# Shaping a minibinder against a Paenibacillus MarR regulator

The target is a DNA-binding transcriptional regulator of the MarR family from Paenibacillus, and the sequence used may represent one domain of it.

Target sequence: METEQAVLEQMEETSRRIMRKLVSYGKYVDRRFSGSQVSALQTIEFYGSLKVSQLAECLSLSSSAVTLLCDKLIHNGYLQRERSLDDRRVVCLVITPLGKEMLQQLLDKEKEVISRWLTGISLDEMKQFSNTLHRIRENVKKL

The site is mostly helical, drawing on the target's long N-terminal helix, a central stretch and the helices near its C-terminus. The binder is a three-helix minibinder of 63 residues.

Starting design: SLARRLREFFRRVREESRRVYGPGAPLTFFQRAAVAFKVAKRSGDDRGSYFFALLYFFFSLLE

In silico complex, binder last:
């Protein structure tokens, strides 16, 4: 006879194994970029353009650390500096078309890895899982 | 209550995400998984913490 506590304990061990694999795959998926480089590109793409000081605030890094990080991205062609048309003293960081392409490839690869884990799981099983997640989310919202 | 524990776990993950990656940085799915896993490991004796981390990851996929 299976109890709620026994089911939760079984789910806990399965969850730990899945999470370990997720983290392991993340380290493997893109070794061309440091985590800070990915975060910088994503942040600039999300906001469109940013000054070095603004990016430093977003990432909780010093301006000198951001400058070094961005210099590497510029050298590789993923990022560029542009002067403001309104104030030529202002220099912004803007992602290049190549940088956008590389970032999109990384995000697509993440989705591809996740999709492979669903191999052999039926559409009905996926629908049941989605419904369960929505029910859990609704219960959490009520608190 | 389980729901209160889950909400508190998510709060800890968000705080850790801001500390590691900064308050304004969007994260990739695997970056989110790494932070959630780290928080779950710290929670040692708290039953369900890895399950909460997995839920955090899956909810981020639905967004």
């Amino acid at each position: 006879m299976e109890t709620e506590q026994a089911v939760l304990e079984q789910m806990e061990e399965t969850s730990r194994r899945i999470m370990r694999k997720l983290v392991s795959y993340g380290k493997y998926v893109d070794r061309r970029f440091s985590g800070s480089q990915v975060s910088a590109l994503q942040t600039i793409e999300f906001y469109g353009s940013l000054k070095v000081s603004q990016l430093a605030e977003c990432l909780s890094l010093s301006s000198s650390a951001v400058t070094l990080l961005c210099d590497k991205l510029i050298h590789n062609g993923y990022l560029q500096r542009e002067r403001s048309l309104d104030d030529r003293r202002v220099v912004c960081l803007v992602i290049t078309p190549l940088g956008k392409e590389m970032l999109q490839q990384l995000l697509d690869k993440e989705k591809e890895v996740i999709s492979r884990w669903l191999t052999g799981i039926s559409l009905d099983e996926m629908k049941q899982f989605s419904n369960t997640l929505h029910r859990i989310r609704e219960n959490v919202k009520k608190l | 209550s389980l729901a209160r524990r889950l909400r508190e776990f998510f709060r800890r993950v968000r705080e850790e995400s801001r500390r590691v990656y900064g308050p304004g940085a969007p994260l990739t799915f695997f970056q989110r998984a790494a932070v959630a896993f780290k928080v779950a490991k710290r929670s040692g004796d708290d039953r369900g913490s890895y399950f909460f981390a997995l839920l955090y990851f899956f909810f981020s996929l639905l967004e």

All structures and outcomes here come from computational prediction, not measurement, and real binding may differ. Each step alters the running best, initially the starting design, and is compared with it.

## Step 1: E63D

The binder's last residue, Glu63, has no stable contact with the target. With E63D under evaluation, the resulting binder is predicted to hold about as tightly as the running best.

Asp63 forms a salt bridge with target Arg137, while binder Gln31 loses its hydrogen bond to target Ser39. An ion pair at a chain end may be too exposed to add much. The change is not kept.

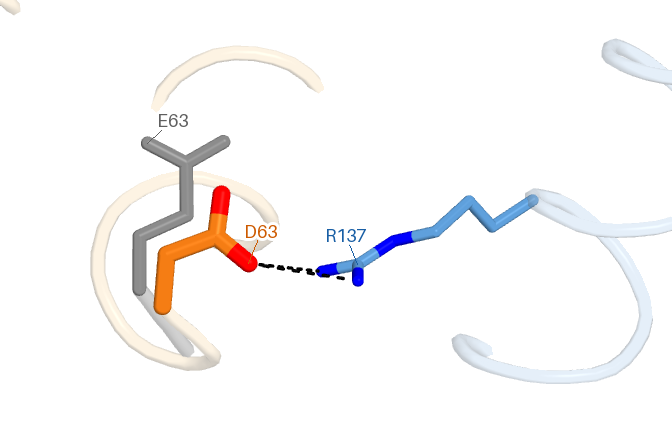
E63D beside target Arg137, with the old side chain in gray, the new one in orange and target residues in blue. The close-ups each come from a single predicted structure, whose polar contacts are dashed; the text goes by what most predictions agree on, which may be fewer bonds.

## Step 2: F30Y + R47K

Binder Phe30 nestles among target Leu22, Tyr25, Gly26, Val29, Glu110, Val113 and Ile114. Binder Arg47 touches target Gln5 and pairs with Glu9. In the presence of F30Y + R47K, predicted binding is diminished.

Tyr30 retains only Gly26 and a backbone hydrogen bond to Glu110, and Lys47 finds no lasting partner. The added hydroxyl may suit the largely nonpolar pocket poorly, but the lost salt bridge could also matter. Both changes are dropped.

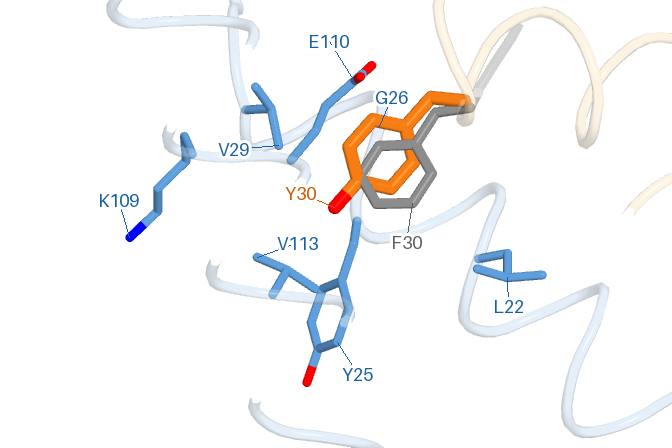
F30Y among target Leu22, Tyr25, Gly26, Val29, Glu110 and Val113.

## Step 3: Y50F + L54Y

In the binder's third helix, Tyr50 lies along target Glu12, Ser15 and Arg16, and Leu54 meets Ser15, Ile18 and Met19. Introduced together, Y50F + L54Y give a lower predicted affinity.

Phe50 reproduces the tyrosine's contacts, and Tyr54 keeps the leucine's while reaching target Phe129. A bulky ring may crowd this space between helices, although the two changes cannot be separated here. The running best stands.

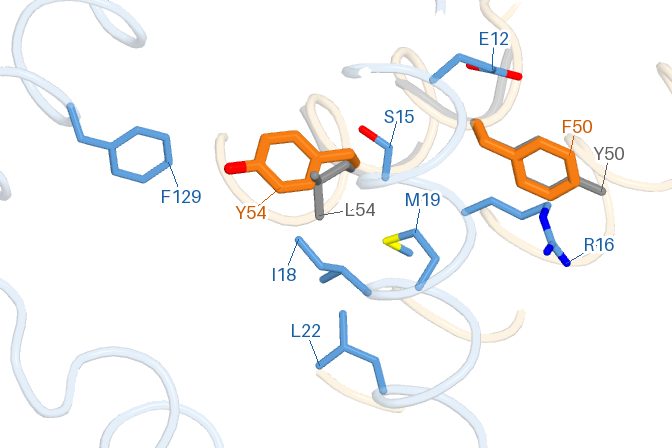
Y50F and L54Y with target Glu12, Ser15, Arg16, Ile18, Met19 and Phe129.

## Step 4: S49T

Ser49 starts the binder's third helix and hydrogen-bonds through its backbone to target Glu12. If S49T is introduced, binding is expected to stay about the same.

Thr49 makes the same bond. Since it comes from the main chain, an extra methyl group plausibly matters little. Ser49 stays for the next step.

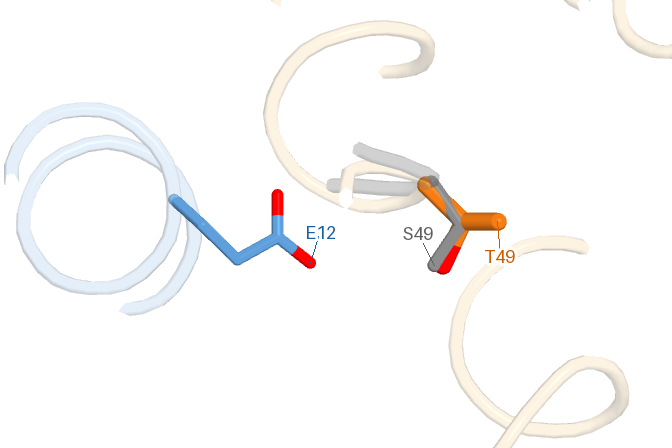
S49T next to target Glu12.

## Step 5: A53F + F59Q

Binder Ala53 sits against target Met19, and binder Phe59 covers Leu133, Ile136 and Arg137. With A53F + F59Q, predicted binding comes out far weaker than for the running best.

The model cannot place this binder reliably, so there are no new contacts to interpret. A large ring may not fit where alanine sat, and polar glutamine may cover the hydrophobic patch poorly. Either could be responsible, and neither is kept.

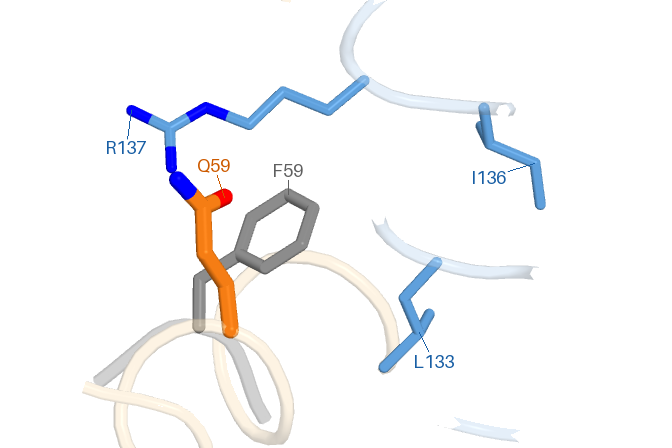
F59Q with target Leu133, Ile136 and Arg137.

## Step 6: P26R + S49V

Pro26, in the binder's first loop, rests on target Gln42, Thr43 and Phe46, while binder Ser49 supplies its backbone bond to Glu12. With P26R + S49V in place, the model suggests better binding.

Arg26 preserves the proline's packing and adds hydrogen bonds involving backbone with target Ser39 and Thr43. Binder Ala25 gains a main-chain bond to target Cys58, though Gln31 lets go of Ser39. Val49 still bonds to Glu12. The better-anchored loop is a likely explanation, but valine may contribute too. Both changes enter the running best.

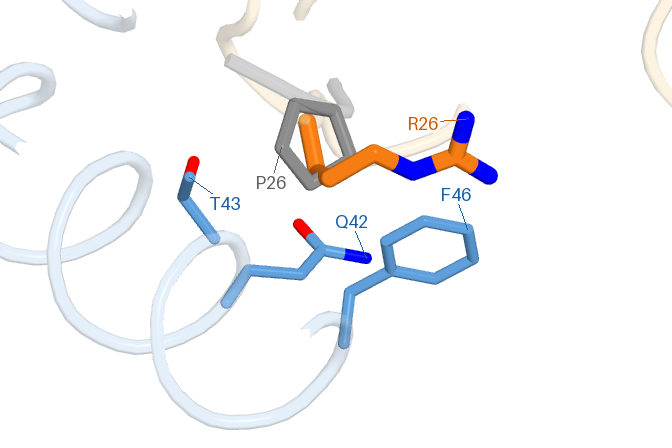
P26R against target Gln42, Thr43 and Phe46.

## Step 7: G22W + F29R

Binder Gly22 only grazes target Cys58, Leu59 and Ser60, and binder Phe29 bonds through its backbone to Glu110. The design carrying G22W + F29R is predicted to be a much looser binder than the running best.

Trp22 lies against Cys58 and Leu59, and Arg29 adds a salt bridge to Glu110. However, binder Gly24 and Ala25 both lose their main-chain bonds to Cys58, and Thr28 leaves target Leu107. Replacing a flexible glycine may distort the loop at a cost the new contacts cannot repay. The pair is discarded.

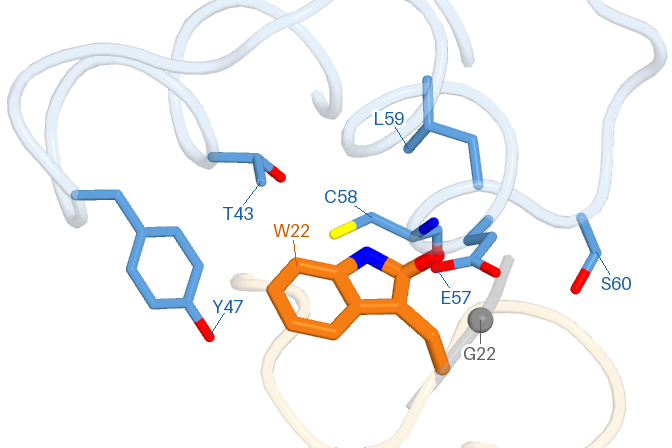
G22W near target Thr43, Tyr47, Glu57, Cys58, Leu59 and Ser60.

## Step 8: R4K + Y50K

Arg4, in the binder's first helix, has no persistent target partner, whereas binder Tyr50 spans Glu12, Ser15 and Arg16. In the presence of R4K + Y50K, modelled binding falls sharply.

Lys4 is equally unengaged and Lys50 has the same neighbours as tyrosine, so the contacts do not explain the drop. Possibly lysine covers the helix less well than a flat ring, or its charge is unwelcome near target Arg16. Neither change is retained.

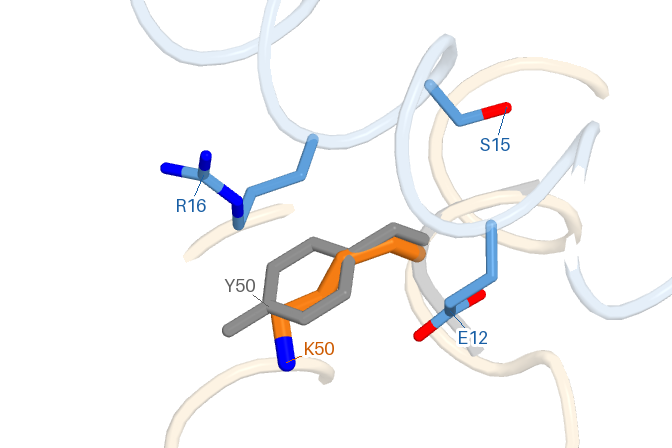
Y50K alongside target Glu12, Ser15 and Arg16.

## Step 9: R7K + G48H

Binder Arg7 contacts target Val140 and Leu143 and hydrogen-bonds to the backbone of each. Gly48, in the binder's second loop, just brushes target Glu12. Introduced into the binder, R7K + G48H improve the predicted affinity.

Lys7 keeps Val140 and the bond to Leu143, and His48 now leans on target Leu8. Covering that leucine is a plausible source of the gain, though neither change is tested alone. Both are carried forward.

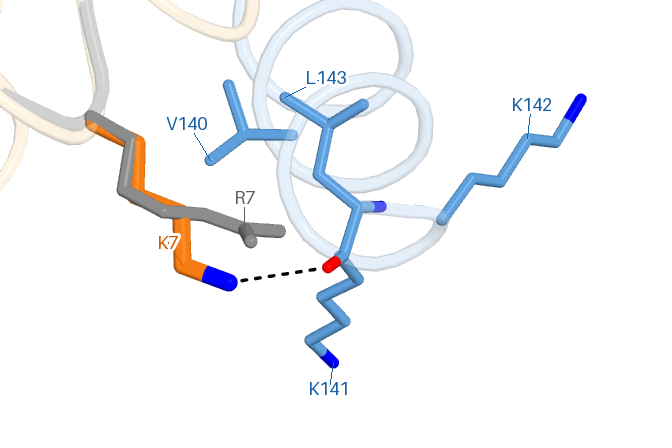
R7K beside target Val140, Lys141, Lys142 and Leu143.

## Step 10: R4E + L27F

Binder Arg4 now lightly touches target Leu143, and binder Leu27 skims Ser39 and Gln42. If R4E + L27F are introduced, binding is expected to weaken.

Glu4 settles against Leu143, but Phe27 makes only marginal contact with Gln42, and binder Gly24 loses its main-chain bond to target Cys58. Disturbance of the loop is again a possible cause, as is the charge reversal. The running best is unchanged.

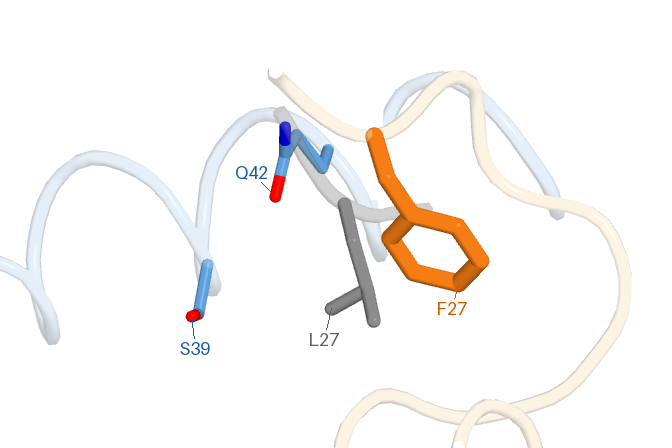
L27F near target Ser39 and Gln42.

## Step 11: F51L

Binder Phe51 contacts target Met11 and bonds through its backbone to Glu12. With F51L, computed binding comes out stronger than for the running best.

Leu51 keeps both interactions. Elsewhere, binder Ala3, Thr28 and Leu55 lose their packing with target Leu143, Glu110 and Ile136, respectively, so contacts alone do not account for the gain. A smaller hydrophobic side chain may fit more comfortably beside Met11. F51L joins the running best.

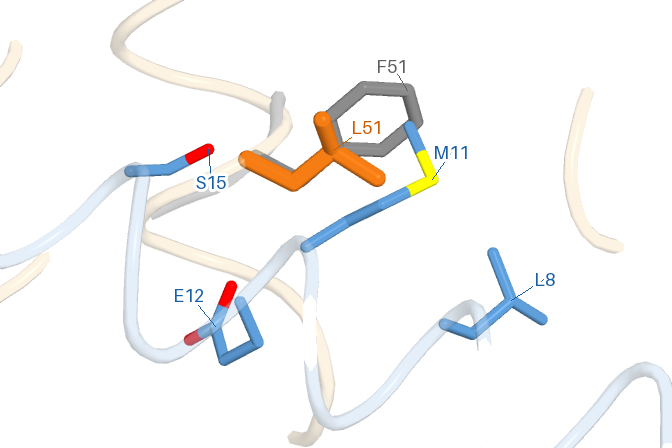
F51L with target Leu8, Met11, Glu12 and Ser15.

## Step 12: L54F

Binder Leu54 fits against target Ser15, Ile18 and Met19. With L54F in place, the prediction points to poorer binding.

Like the earlier tyrosine, Phe54 extends to target Phe129 and is accompanied by binder Phe57 meeting Met19. This time the change stands alone and has no hydroxyl, which suggests that the ring's size or shape is the problem. Leucine stays.

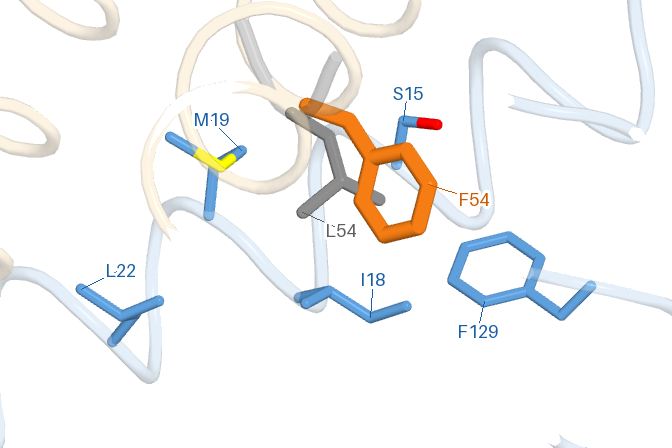
L54F among target Ser15, Ile18, Met19, Leu22 and Phe129.

## Step 13: A53G + L62F

Binder Ala53 touches target Met19, and Leu62, at the end of the third helix, touches target Leu133. The A53G + L62F variant is predicted to bind more loosely than the running best.

Gly53 almost loses Met19, while Phe62 reaches nothing beyond Leu133. Glycine removes a methyl contact and tends to destabilize helices, making it a reasonable suspect, but the added ring may share the blame. Both are set aside.

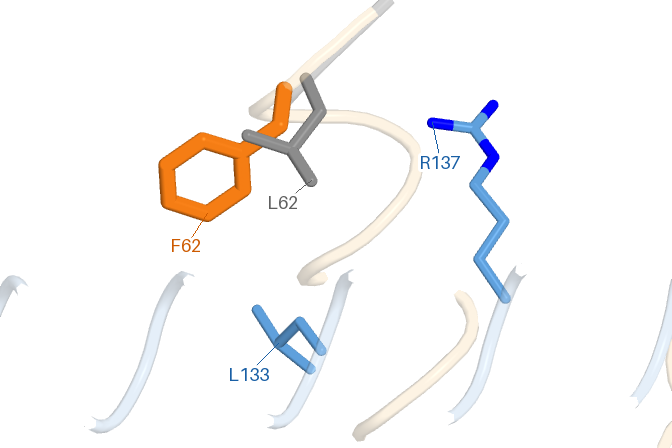
L62F with target Leu133 and Arg137.

## Step 14: R4P + F30H

Binder Arg4 is at the fringe of target Leu143, and binder Phe30 occupies the pocket around Leu22, Tyr25, Val113 and Ile114. In the presence of R4P + F30H, binding appears reduced in the model.

Pro4 contacts Leu143. His30 shifts out to target Val23, Gly26 and Lys27, hydrogen-bonding to the Val23 backbone, and binder Thr28 loses its bond to Glu110. As with tyrosine, a more polar ring gives up the pocket, which probably hurts, although proline may also strain the first helix. Neither change is adopted.

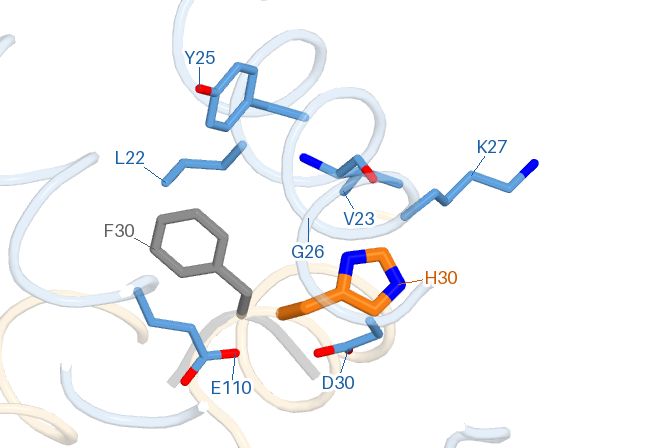
F30H with target Leu22, Val23, Tyr25, Gly26, Lys27 and Glu110.

## Step 15: F29H + L62M

Binder Phe29 engages target Glu110 through its backbone, and binder Leu62 rests on Leu133. Introducing F29H + L62M leaves the predicted affinity roughly conserved.

His29 maintains the bond, as expected for a main-chain interaction. Met62 keeps Leu133 and extends to target His134, a contact perhaps too peripheral to matter. The running best remains as it is.

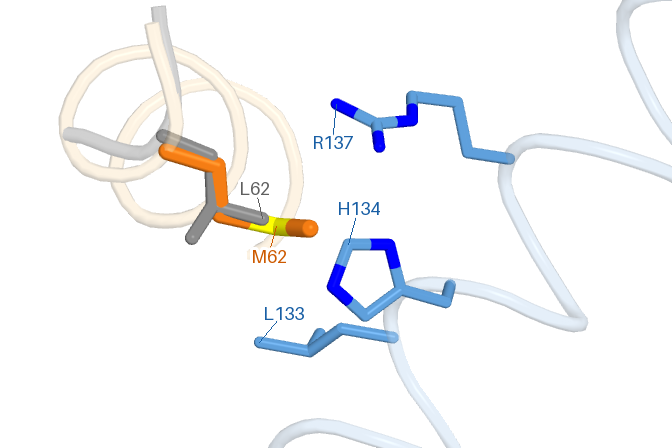
L62M beside target Leu133, His134 and Arg137.

## Step 16: L6A + F37Y

Binder Leu6 contacts target Val140, and Phe37, in the second helix, lies across target Met19, Arg20 and Val23. If L6A + F37Y are introduced, predicted binding stays about level.

Ala6 scarcely reaches Val140, but binder Phe10 now contacts it and may compensate. Tyr37 keeps the same partners, suggesting room for a hydroxyl here. The changes are not taken up.

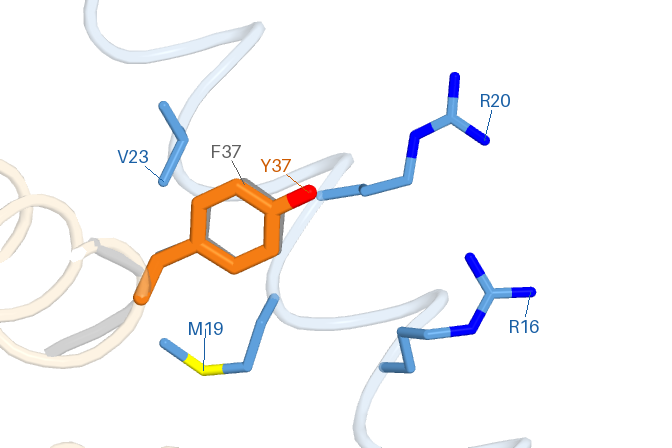
F37Y against target Arg16, Met19, Arg20 and Val23.

## Step 17: F37Y + L62M

Binder Phe37 covers target Met19, Arg20 and Val23, and binder Leu62 meets Leu133. With F37Y + L62M, modelled binding comes out about equal to the running best.

Tyr37 preserves its contacts, Met62 again reaches target His134, and binder Phe59 gains a backbone hydrogen bond with Arg137. Both changes have now appeared in different neutral pairings, so they are probably tolerated without being useful. Neither is kept.

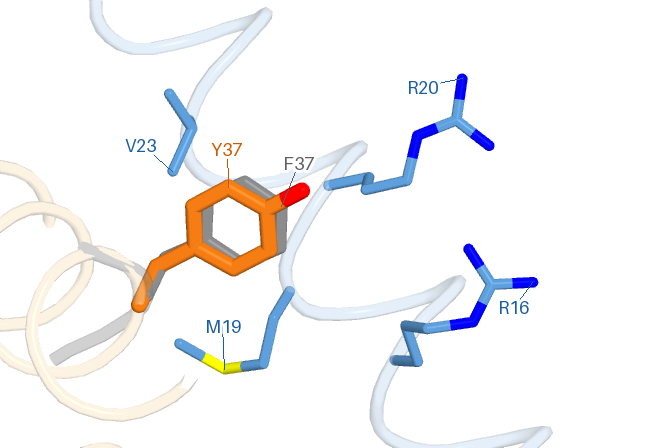
F37Y with target Arg16, Met19, Arg20 and Val23.

## The resulting design

The best design overall carries R7K + P26R + G48H + S49V + F51L. It is predicted to bind far better than the starting design, and its interface is modelled with confidence.

Final sequence: SLARRLKEFFRRVREESRRVYGPGARLTFFQRAAVAFKVAKRSGDDRHVYLFALLYFFFSLLE

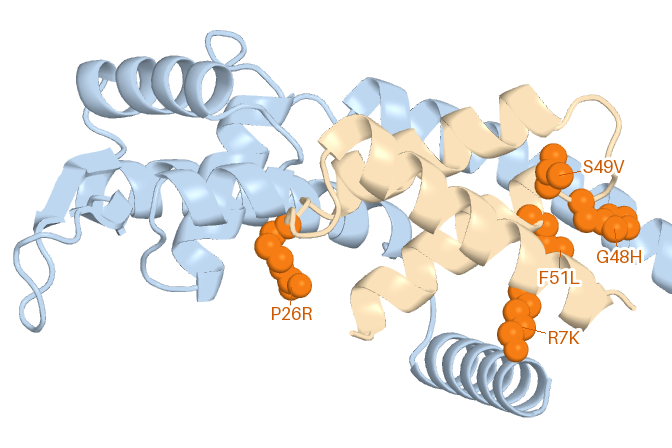
The final complex, with the target in pale blue, the binder in pale orange and side chains that differ from the start as orange spheres.

## What this target wants from a binder

The predictions favor a closely fitted hydrophobic core. Binder Phe30 fills the pocket lined by target Leu22, Tyr25, Val113 and Ile114, while Phe57 and Leu61 also cover Ile114. Along the target's first helix, the favored binder has an aromatic ring at position 50, leucine at 51 and 54, alanine at 53, and phenylalanine or tyrosine at 37. Binder Phe58, Phe59 and Leu62 cover the patch formed by target Phe129, Leu133 and Ile136. Of these preferences, only the two leucines at 51 and 54 rest on isolated changes.

Polar anchors surround that core. The predictions favor keeping the binder's first loop bonded to target Cys58, and the starts of its second and third helices bonded to Glu110 and Glu12. The best design also has Arg26 over target Gln42, Thr43 and Phe46, Arg47 paired with Glu9, His48 against Leu8 and Lys7 at the target's C-terminus.

They argue against aromatic rings at binder position 54 and, with less certainty, against polar rings at 30, lysine at 50, glutamine at 59, glycine or phenylalanine at 53, and bulky replacements at 22 or 27. Extra contacts alone are a poor guide, since several variants gain them while their predicted binding stays level or falls.